Student: A phenylalanine sits amid greasy side chains and arginines on a helix of our target, a bacterial DUF1990 family protein. The binder facing it is a three-helix minibinder of 79 residues.

The target is: MLIDQVLPRYDEREYHQIELRGKPTQVYESVRALDFSDSFLIRILFRLRGLPATLKSVDDLLEAGFVLVDELPGQEFVLGLIGKFWAPTAKLEKVNALRYREFNHKGYAKVAWNFAVNKTSHGLVKVSTETRIMCMDDRSRKRFRLYWRLVGFFSGLIRREMLRCLKESTKLREG

The starting design is: DDDDVYLRRDRIVKADLEAKLYDGFRAPDGDDGRRRRERFAERLERAFEEALAILEDYKESGGDPEDAFDEIRALLARL

Predicted complex (target, then binder):
């Protein structure tokens, strides 16, 4: 998986999956074009994370500070984010893909967040999303673990809600 | 039993909060449903900001993180 190449080591990990009907390439395009604007839950959860409540799509996440680190069209894309998430004003570092990969400054954490599409059985497609967090030094790691004990619960809710939105959107296309 | 008491307390509060979130945010559409969701969202935002402040105070004071999470659990349970 691309995420194994982008961020092979991590201090924290979360994983979510769903199974859908359809062709892998069509499902991937639905993930890449995912629209979560109708989810009031996602809007509120983004505000808790200090993100604009107007984020509606993956492209909006890229404009909000995420970077597209790598992509295998039809299979997987990996978003990156760098910051001091535990700080009162969670400062994000705006980076390009190369800078994200090379980033190793103490006092920060790196996030890698993917969506991947795999065929699992005849007529079913698995869509998975994984988030990995790597803290760049021991002090940041201790601070992040307390932060994540609170925040990680909400992060999981966001991911599960995104997959639910995806499943509903693919039902509408089965017409 | 042999589970960490603190991890079990976390799980109980999280399960209760998740139930409240889905009940509140999946309520029927309409002006009344929208107002209920907005009021709960405001309470949740205030509680979350307070929880982050509790963690910041712990970091500055060097206190016991379990005392911070006792406060955070109580805060979230009142939602």
């Amino acid at each position: 998986m691309l995420i194994d190449q982008v961020l092979p080591r991590y201090d924290e990990r979360e994983y979510h999956q769903i199974e859908l009907r359809g062709k892998p390439t069509q499902v991937y395009e639905s993930v890449r074009a995912l629209d979560f604007s109708d989810s009031f839950l996602i809007r509120i959860l983004f505000r808790l994370r200090g993100l604009p409540a107007t984020l509606k799509s993956v492209d909006d996440l890229l404009e909000a500070g995420f970077v597209l680190v790598d992509e295998l069209p039809g299979q997987e894309f990996v978003l990156g984010l760098i910051g001091k998430f535990w700080a009162p004003t969670a400062k994000l570092e705006k980076v390009n893909a190369l800078r994200y990969r090379e980033f190793n400054h103490k006092g920060y954490a790196k996030v890698a967040w993917n969506f991947a599409v795999n065929k699992t059985s005849h007529g079913l497609v698995k869509v998975s999303t994984e988030t990995r967090i790597m803290c760049m030094d021991d002090r940041s790691r201790k601070r992040f673990r307390l932060y994540w004990r609170l925040v990680g619960f909400f992060s999981g809710l966001i991911r599960r809600e995104m997959l639910r939105c995806l499943k509903e959107s693919t039902k509408l296309r089965e017409g | 039993d042999d589970d960490d008491v603190y991890l079990r307390r976390d799980r109980i509060v999280k399960a209760d909060l998740e139930a409240k979130l889905y009940d509140g945010f999946r309520a029927p559409d309409g002006d009344d449903g929208r107002r209920r969701r907005e009021r709960f969202a405001e309470r949740l935002e205030r509680a979350f900001e307070e929880a982050l402040a509790i963690l910041e105070d712990y970091k500055e004071s060097g206190g016991d993180p379990e005392d911070a999470f006792d406060e955070i659990r109580a805060l979230l349970a009142r939602l």

Tutor: That is the target's F153, next to its L150, V151 and F154. Every structure and binding change we discuss is a computed prediction, not a measurement.

Student: Binder F48 rests on target L48, L150, V151 and F154, while binder L55 meets L150 and L76 grazes it. Is the interaction likely to be reinforced by F48L/L55S/L76E?

Tutor: No, it is likely undermined severely, and no reliable bound arrangement emerges. Shrinking the ring and making two leucines polar probably strips away hydrophobic packing, though the effects cannot be separated.

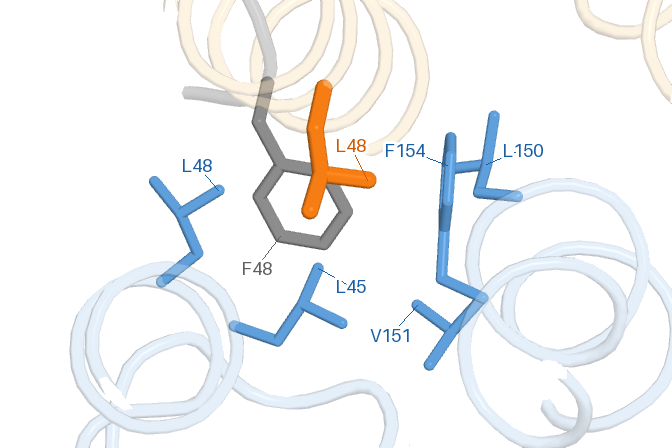
F48L, with the old side chain gray, the new one orange, and target L45, L48, L150, V151 and F154 blue. The close-ups each come from a single predicted structure, whose polar contacts are dashed; only those that persist from model to model count as bonds in the text.

Student: Binder L17 lies against target F153 and F154. Is it true that L17Y would leave binding unaffected?

Tutor: No, predicted binding drops sharply, and the binder cannot be placed with confidence. Tyrosine may be too bulky and polar for the space beside those rings.

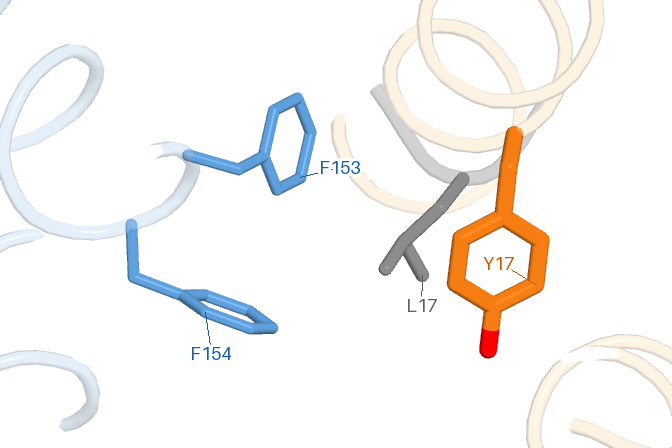
L17Y laid onto the earlier pose, beside target F153 and F154.

Student: Binder E18 pairs with target R160 and touches F153 and L157. Binder E45 pairs with target R47 and touches L48, while binder R26 has no steady partner. Is E18D/R26A/E45I predicted to bind more strongly?

Tutor: No, it appears to bind far more weakly, with no dependable pose. Disturbing two salt bridges at once is a plausible cause.

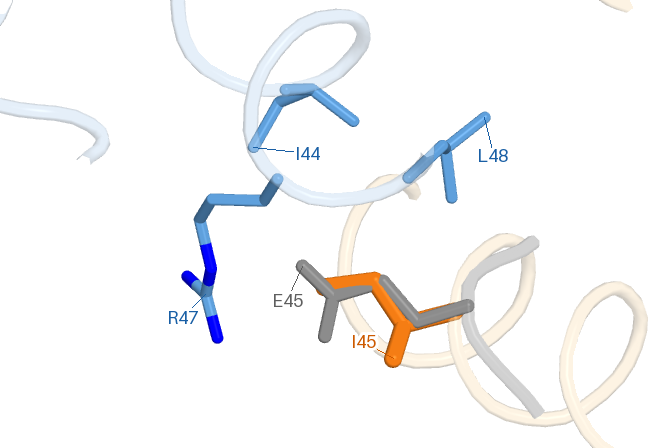
E45I laid onto the earlier pose, near target I44, R47 and L48.

Student: Binder L21 only brushes target L41, F153 and L157. How does L21A compare in affinity with the running best?

Tutor: It matches it closely in the prediction, so the starting design stays. A21 touches target L157, and small contact gains and losses elsewhere may cancel. The leucine's bulk seems dispensable.

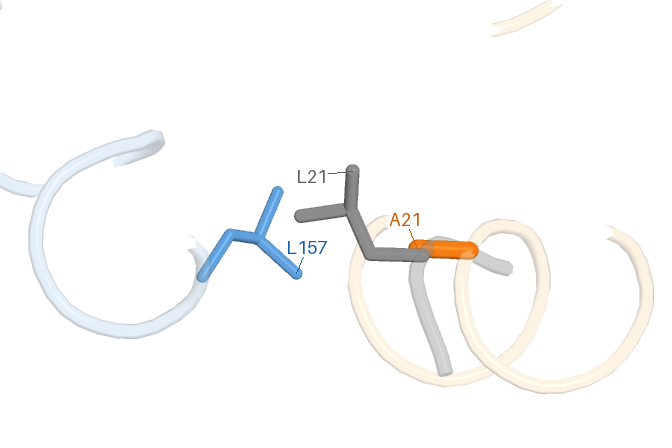
L21A near target L157, with the old binder laid onto the new pose.

Student: Binder K14 leans on target F153. K14F: keep or toss, binding-wise?

Tutor: Keep; predicted binding improves, making this the running best. F14 touches both target L150 and F153, and binder L55 gains target L146. An aromatic ring probably covers this greasy patch better than a flexible, charged lysine.

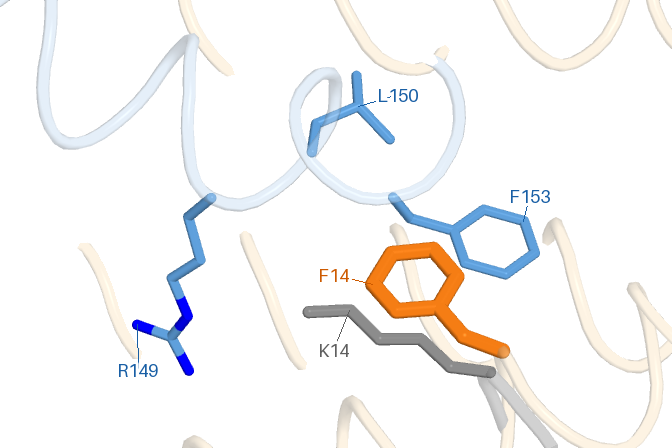
K14F beside target R149, L150 and F153.

Student: Back to binder E18, with its salt bridge to target R160 and its contacts with F153 and L157. How does E18D alone change affinity?

Tutor: It probably lowers it. D18 keeps R160 and F153 but loses L157, and binder E38 loses its bridge to target R47. The charge is unchanged, so glutamate's extra reach seems to matter.

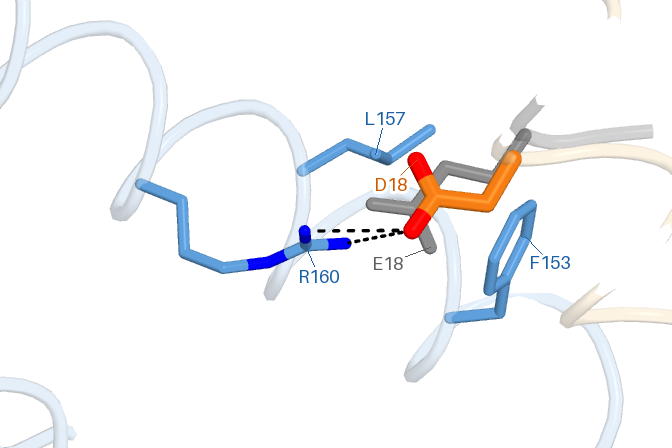
E18D with target F153, L157 and R160.

Student: In the running best, binder E38 still pairs with target R47. Is the interaction likely to be reinforced by E38R?

Tutor: No, it is likely left as is, and E38 stays. R38 finds no lasting partner. The lost bridge may be worth little, as is common for charge pairs exposed to water.

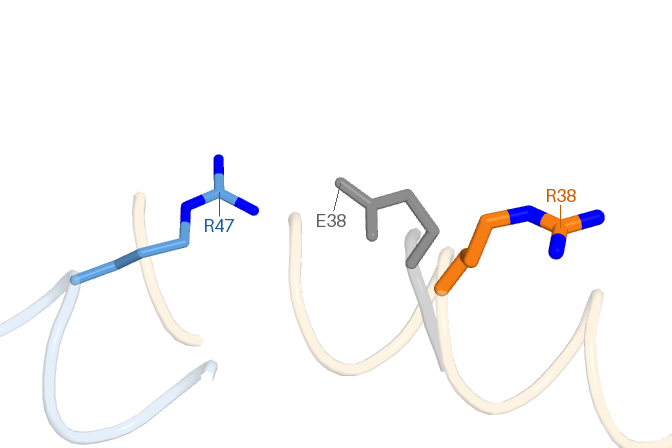
E38R near target R47.

Student: Binder K59 lies against target R143, positive beside positive. Would K59A leave binding unaffected?

Tutor: No, binding is predicted to rise, and K59A joins K14F in the running best. A59 still touches R143, and binder E56 gains target P88. Relief of charge repulsion is the likely reason.

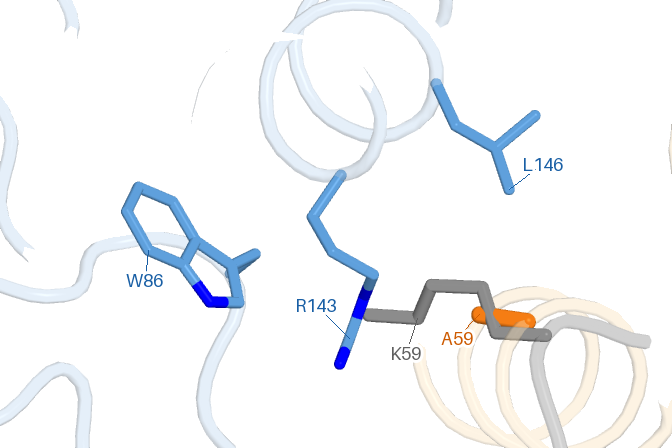
K59A with target W86, R143 and L146.

Student: Binder L7 skims target R149, binder F14 covers target L150 and F153, and binder D29 sits in a loop without steady contact. Is L7R/F14P/D29Y predicted to bind more strongly?

Tutor: No, it appears to bind more weakly. None of the new residues holds onto the target, and binder D10 loses its bridge to R149. Proline removes the ring and probably distorts the first helix, though the other mutations may contribute.

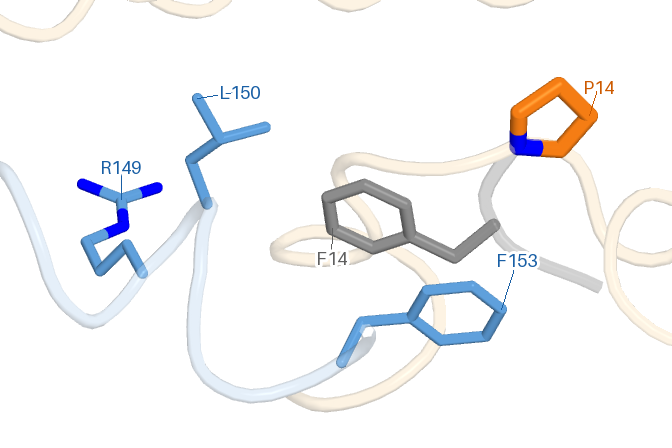
F14P beside target R149, L150 and F153.

Student: Binder L17 meets target F153 and F154, Y22 meets target L41 and L157, and E45 meets target R47 and L48. How does L17P/Y22V/E45N compare with the running best?

Tutor: Its predicted affinity falls far short. N45 keeps both neighbours without the salt bridge, P17 and V22 lose contact, and the binder shifts, breaking its bridges to target R149 and R160. A helix-breaking proline and a smaller side chain at 22 plausibly unseat the first helix.

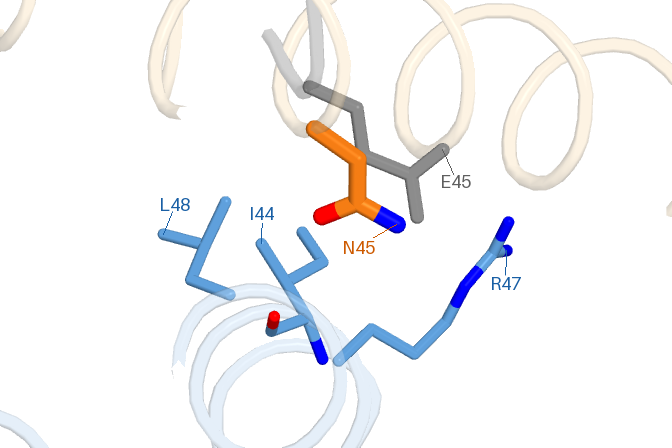
E45N with target I44, R47 and L48.

Student: Binder L52 sits on target Y147 and L150. Keep or toss L52M?

Tutor: Either. Predicted binding is unaffected, so the running best retains leucine. Methionine touches the same residues and seems an equivalent hydrophobic filler.

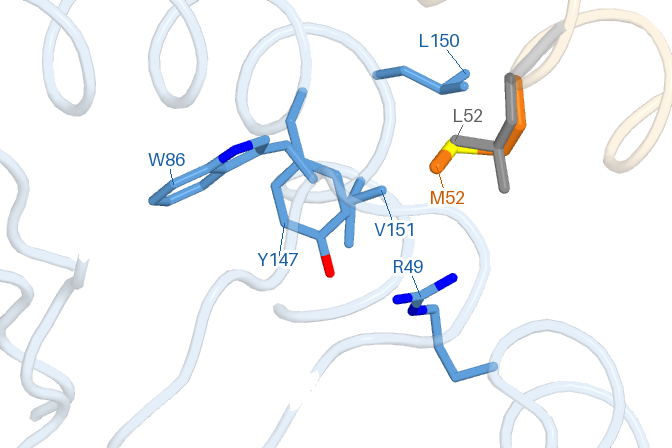
L52M among target W86, Y147, L150 and V151.

Student: Binder L17 contacts target F153 and F154, R37 contacts target F40, and F69 spans target L146, R149 and L150. How does L17M/R37H/F69Y change affinity?

Tutor: The prediction is that it lowers it. M17 keeps both rings, H37 lets go of F40, and Y69 trades packing on L146 for hydrogen bonds to the backbone of L146 and L150. Those bonds may not repay the lost packing, but no single mutation can be blamed.

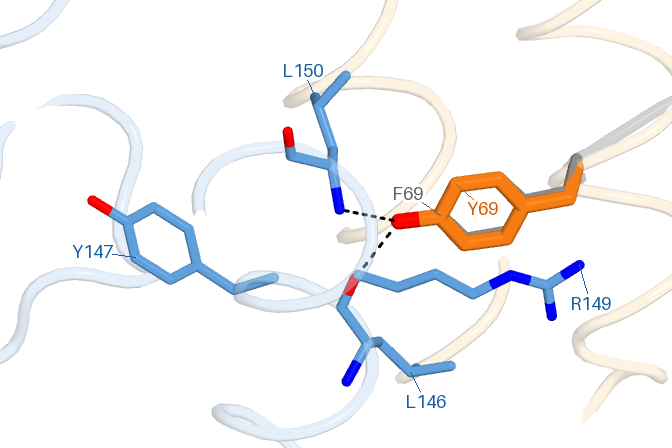
F69Y beside target L146, Y147, R149 and L150.

Student: Besides L17 on that pair of rings, the binder has F25 on target F40, L41 and I44, and F48 among target L48, R49, L150, V151 and F154. Is L17W/F25Y/F48Y likely to reinforce the interaction?

Tutor: No, it likely undermines it badly. W17 retains only F153 and Y25 only F40, while Y48 keeps most of its neighbours. These snug, oily sites probably tolerate added bulk and hydroxyl groups poorly.

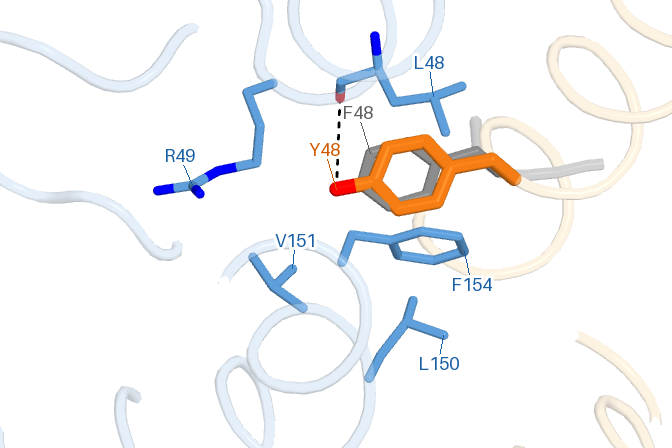
F48Y among target L48, R49, L150, V151 and F154.

Student: Binder Y6 grazes target R149, D10 forms a salt bridge with it, and F69 covers it along with target L146 and L150. Is it true that Y6V/D10E/F69V would leave binding unaffected?

Tutor: No, modelled binding drops steeply. E10 keeps the bridge, V6 has no steady contact, and V69 reaches only R149. Binder F14 and L52 also lose L150, suggesting that the large residue at 69 supports the surrounding packing, although it is not changed alone.

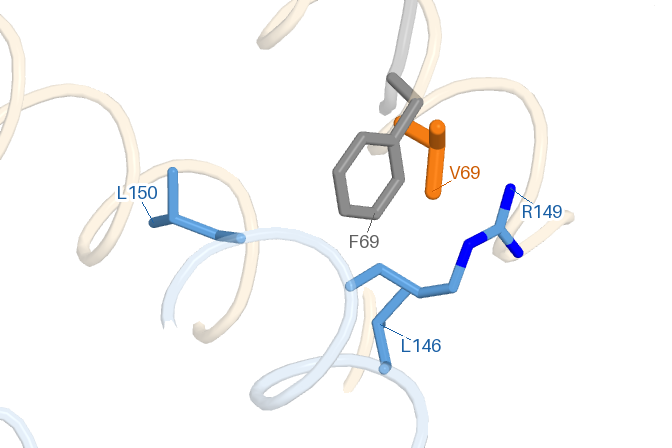
F69V with target L146, R149 and L150.

Student: Staying with binder D10 and its bridge to target R149, is D10Y predicted to bind more strongly?

Tutor: No, it appears to bind more weakly. Y10 lies against target R149, G152 and F153 and hydrogen-bonds to the backbone of W148, while the binder's N-terminus reaches target Y15 and H16. These additions apparently fail to offset the lost bridge and lost contacts elsewhere, including binder Y22 on target L157.

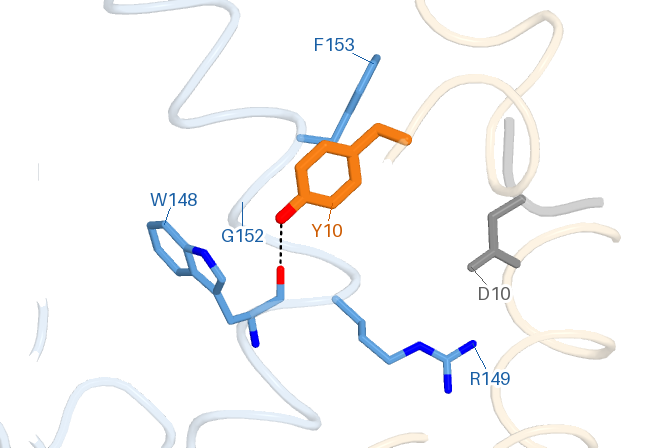
D10Y near target W148, R149, G152 and F153, with the old binder laid onto the new pose.

Student: Binder Y6 hardly reaches target R149, R37 rests on target F40, and L52 on target Y147 and L150. How does Y6G/R37K/L52M compare in affinity with the running best?

Tutor: It is predicted to outperform it, and all three mutations are carried forward. Each new residue has essentially the same partners as the old, so the contacts do not explain the gain. L52M alone is neutral, which points to the other two or to the combination.

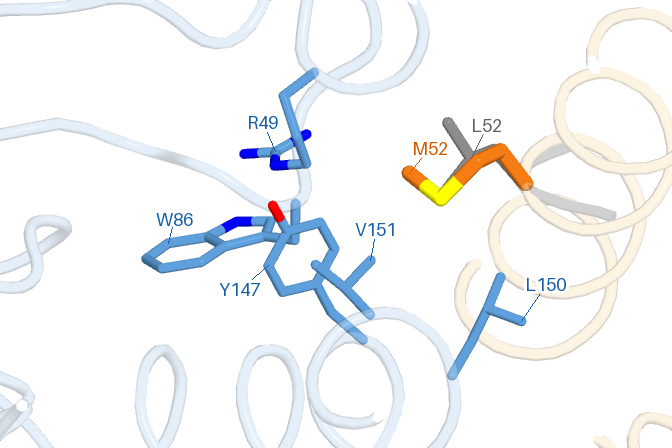
L52M with target R49, W86, Y147, L150 and V151.

Student: Binder L44 nestles against target L48 and F154. L44F: keep or toss?

Tutor: Toss; predicted binding worsens. F44 adds target I44 and L45, but binder L21 loses target F153 and binder A51 loses target L150. The larger ring may wedge neighbouring surfaces apart.

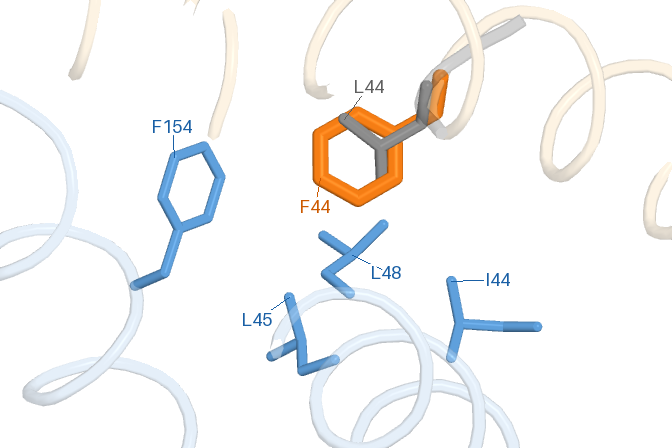
L44F among target I44, L45, L48 and F154.

Student: Binder Y58 has no steady contact now, A59 touches target R143, and F69 spans target L146, R149 and L150. How does Y58H/A59F/F69M change affinity?

Tutor: It is expected to leave it unchanged, so the running best stands. H58 reaches L146 and F59 adds target W86 and L146, while binder M69 and L55 lose L150. Gains at the edge may balance losses at the centre.

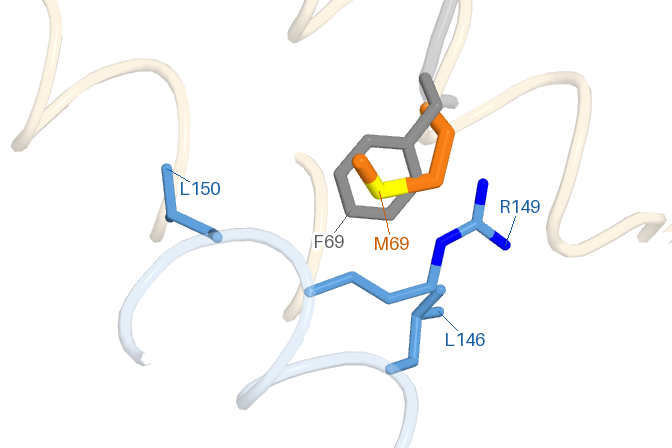
F69M beside target L146, R149 and L150.

Student: Which design is best overall?

Tutor: The one carrying Y6G/K14F/R37K/L52M/K59A. It is predicted to bind far better than the start, with a confidently modelled interface.

Its sequence is: DDDDVGLRRDRIVFADLEAKLYDGFRAPDGDDGRRRKERFAERLERAFEEAMAILEDYAESGGDPEDAFDEIRALLARL

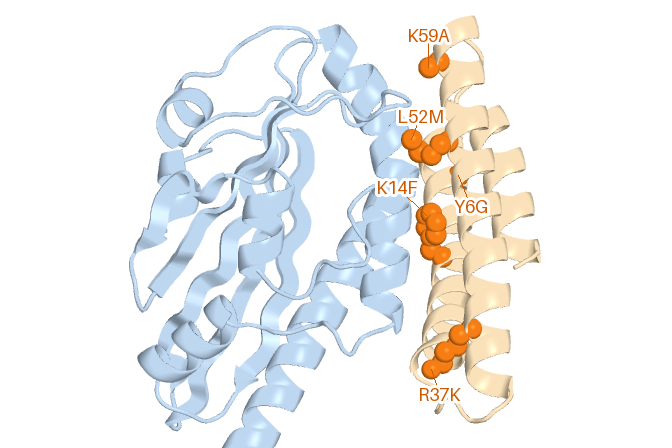
The final complex, with the target pale blue, the binder pale orange, and side chains that differ from the start as orange spheres.

Student: So what does this target want from a binder?

Tutor: The predictions favor a continuous, closely fitted hydrophobic face. Binder F14, L17, L44, F48 and F69 together cover target L150, F153 and F154, helped by L55 and by leucine or methionine at 52. Binder Y22 and F25 extend that face toward target F40, L41 and I44. Single mutations support a ring at 14, but leucine over tyrosine at 17 and over phenylalanine at 44. The case for phenylalanine at 25, 48 and 69 rests on contacts and combined mutations, and methionine at 69 is tolerated in one combination.

Around that face, the predictions favor acids opposite the target's arginines: binder D10 for R149, a full-length glutamate at 18 for R160 and, less certainly, E45 for R47. Binder position 59 does better without a positive charge beside target R143. They disfavor prolines in the first helix, extra bulk or polar groups in the snug centre, and new contacts that come at the expense of the existing fit.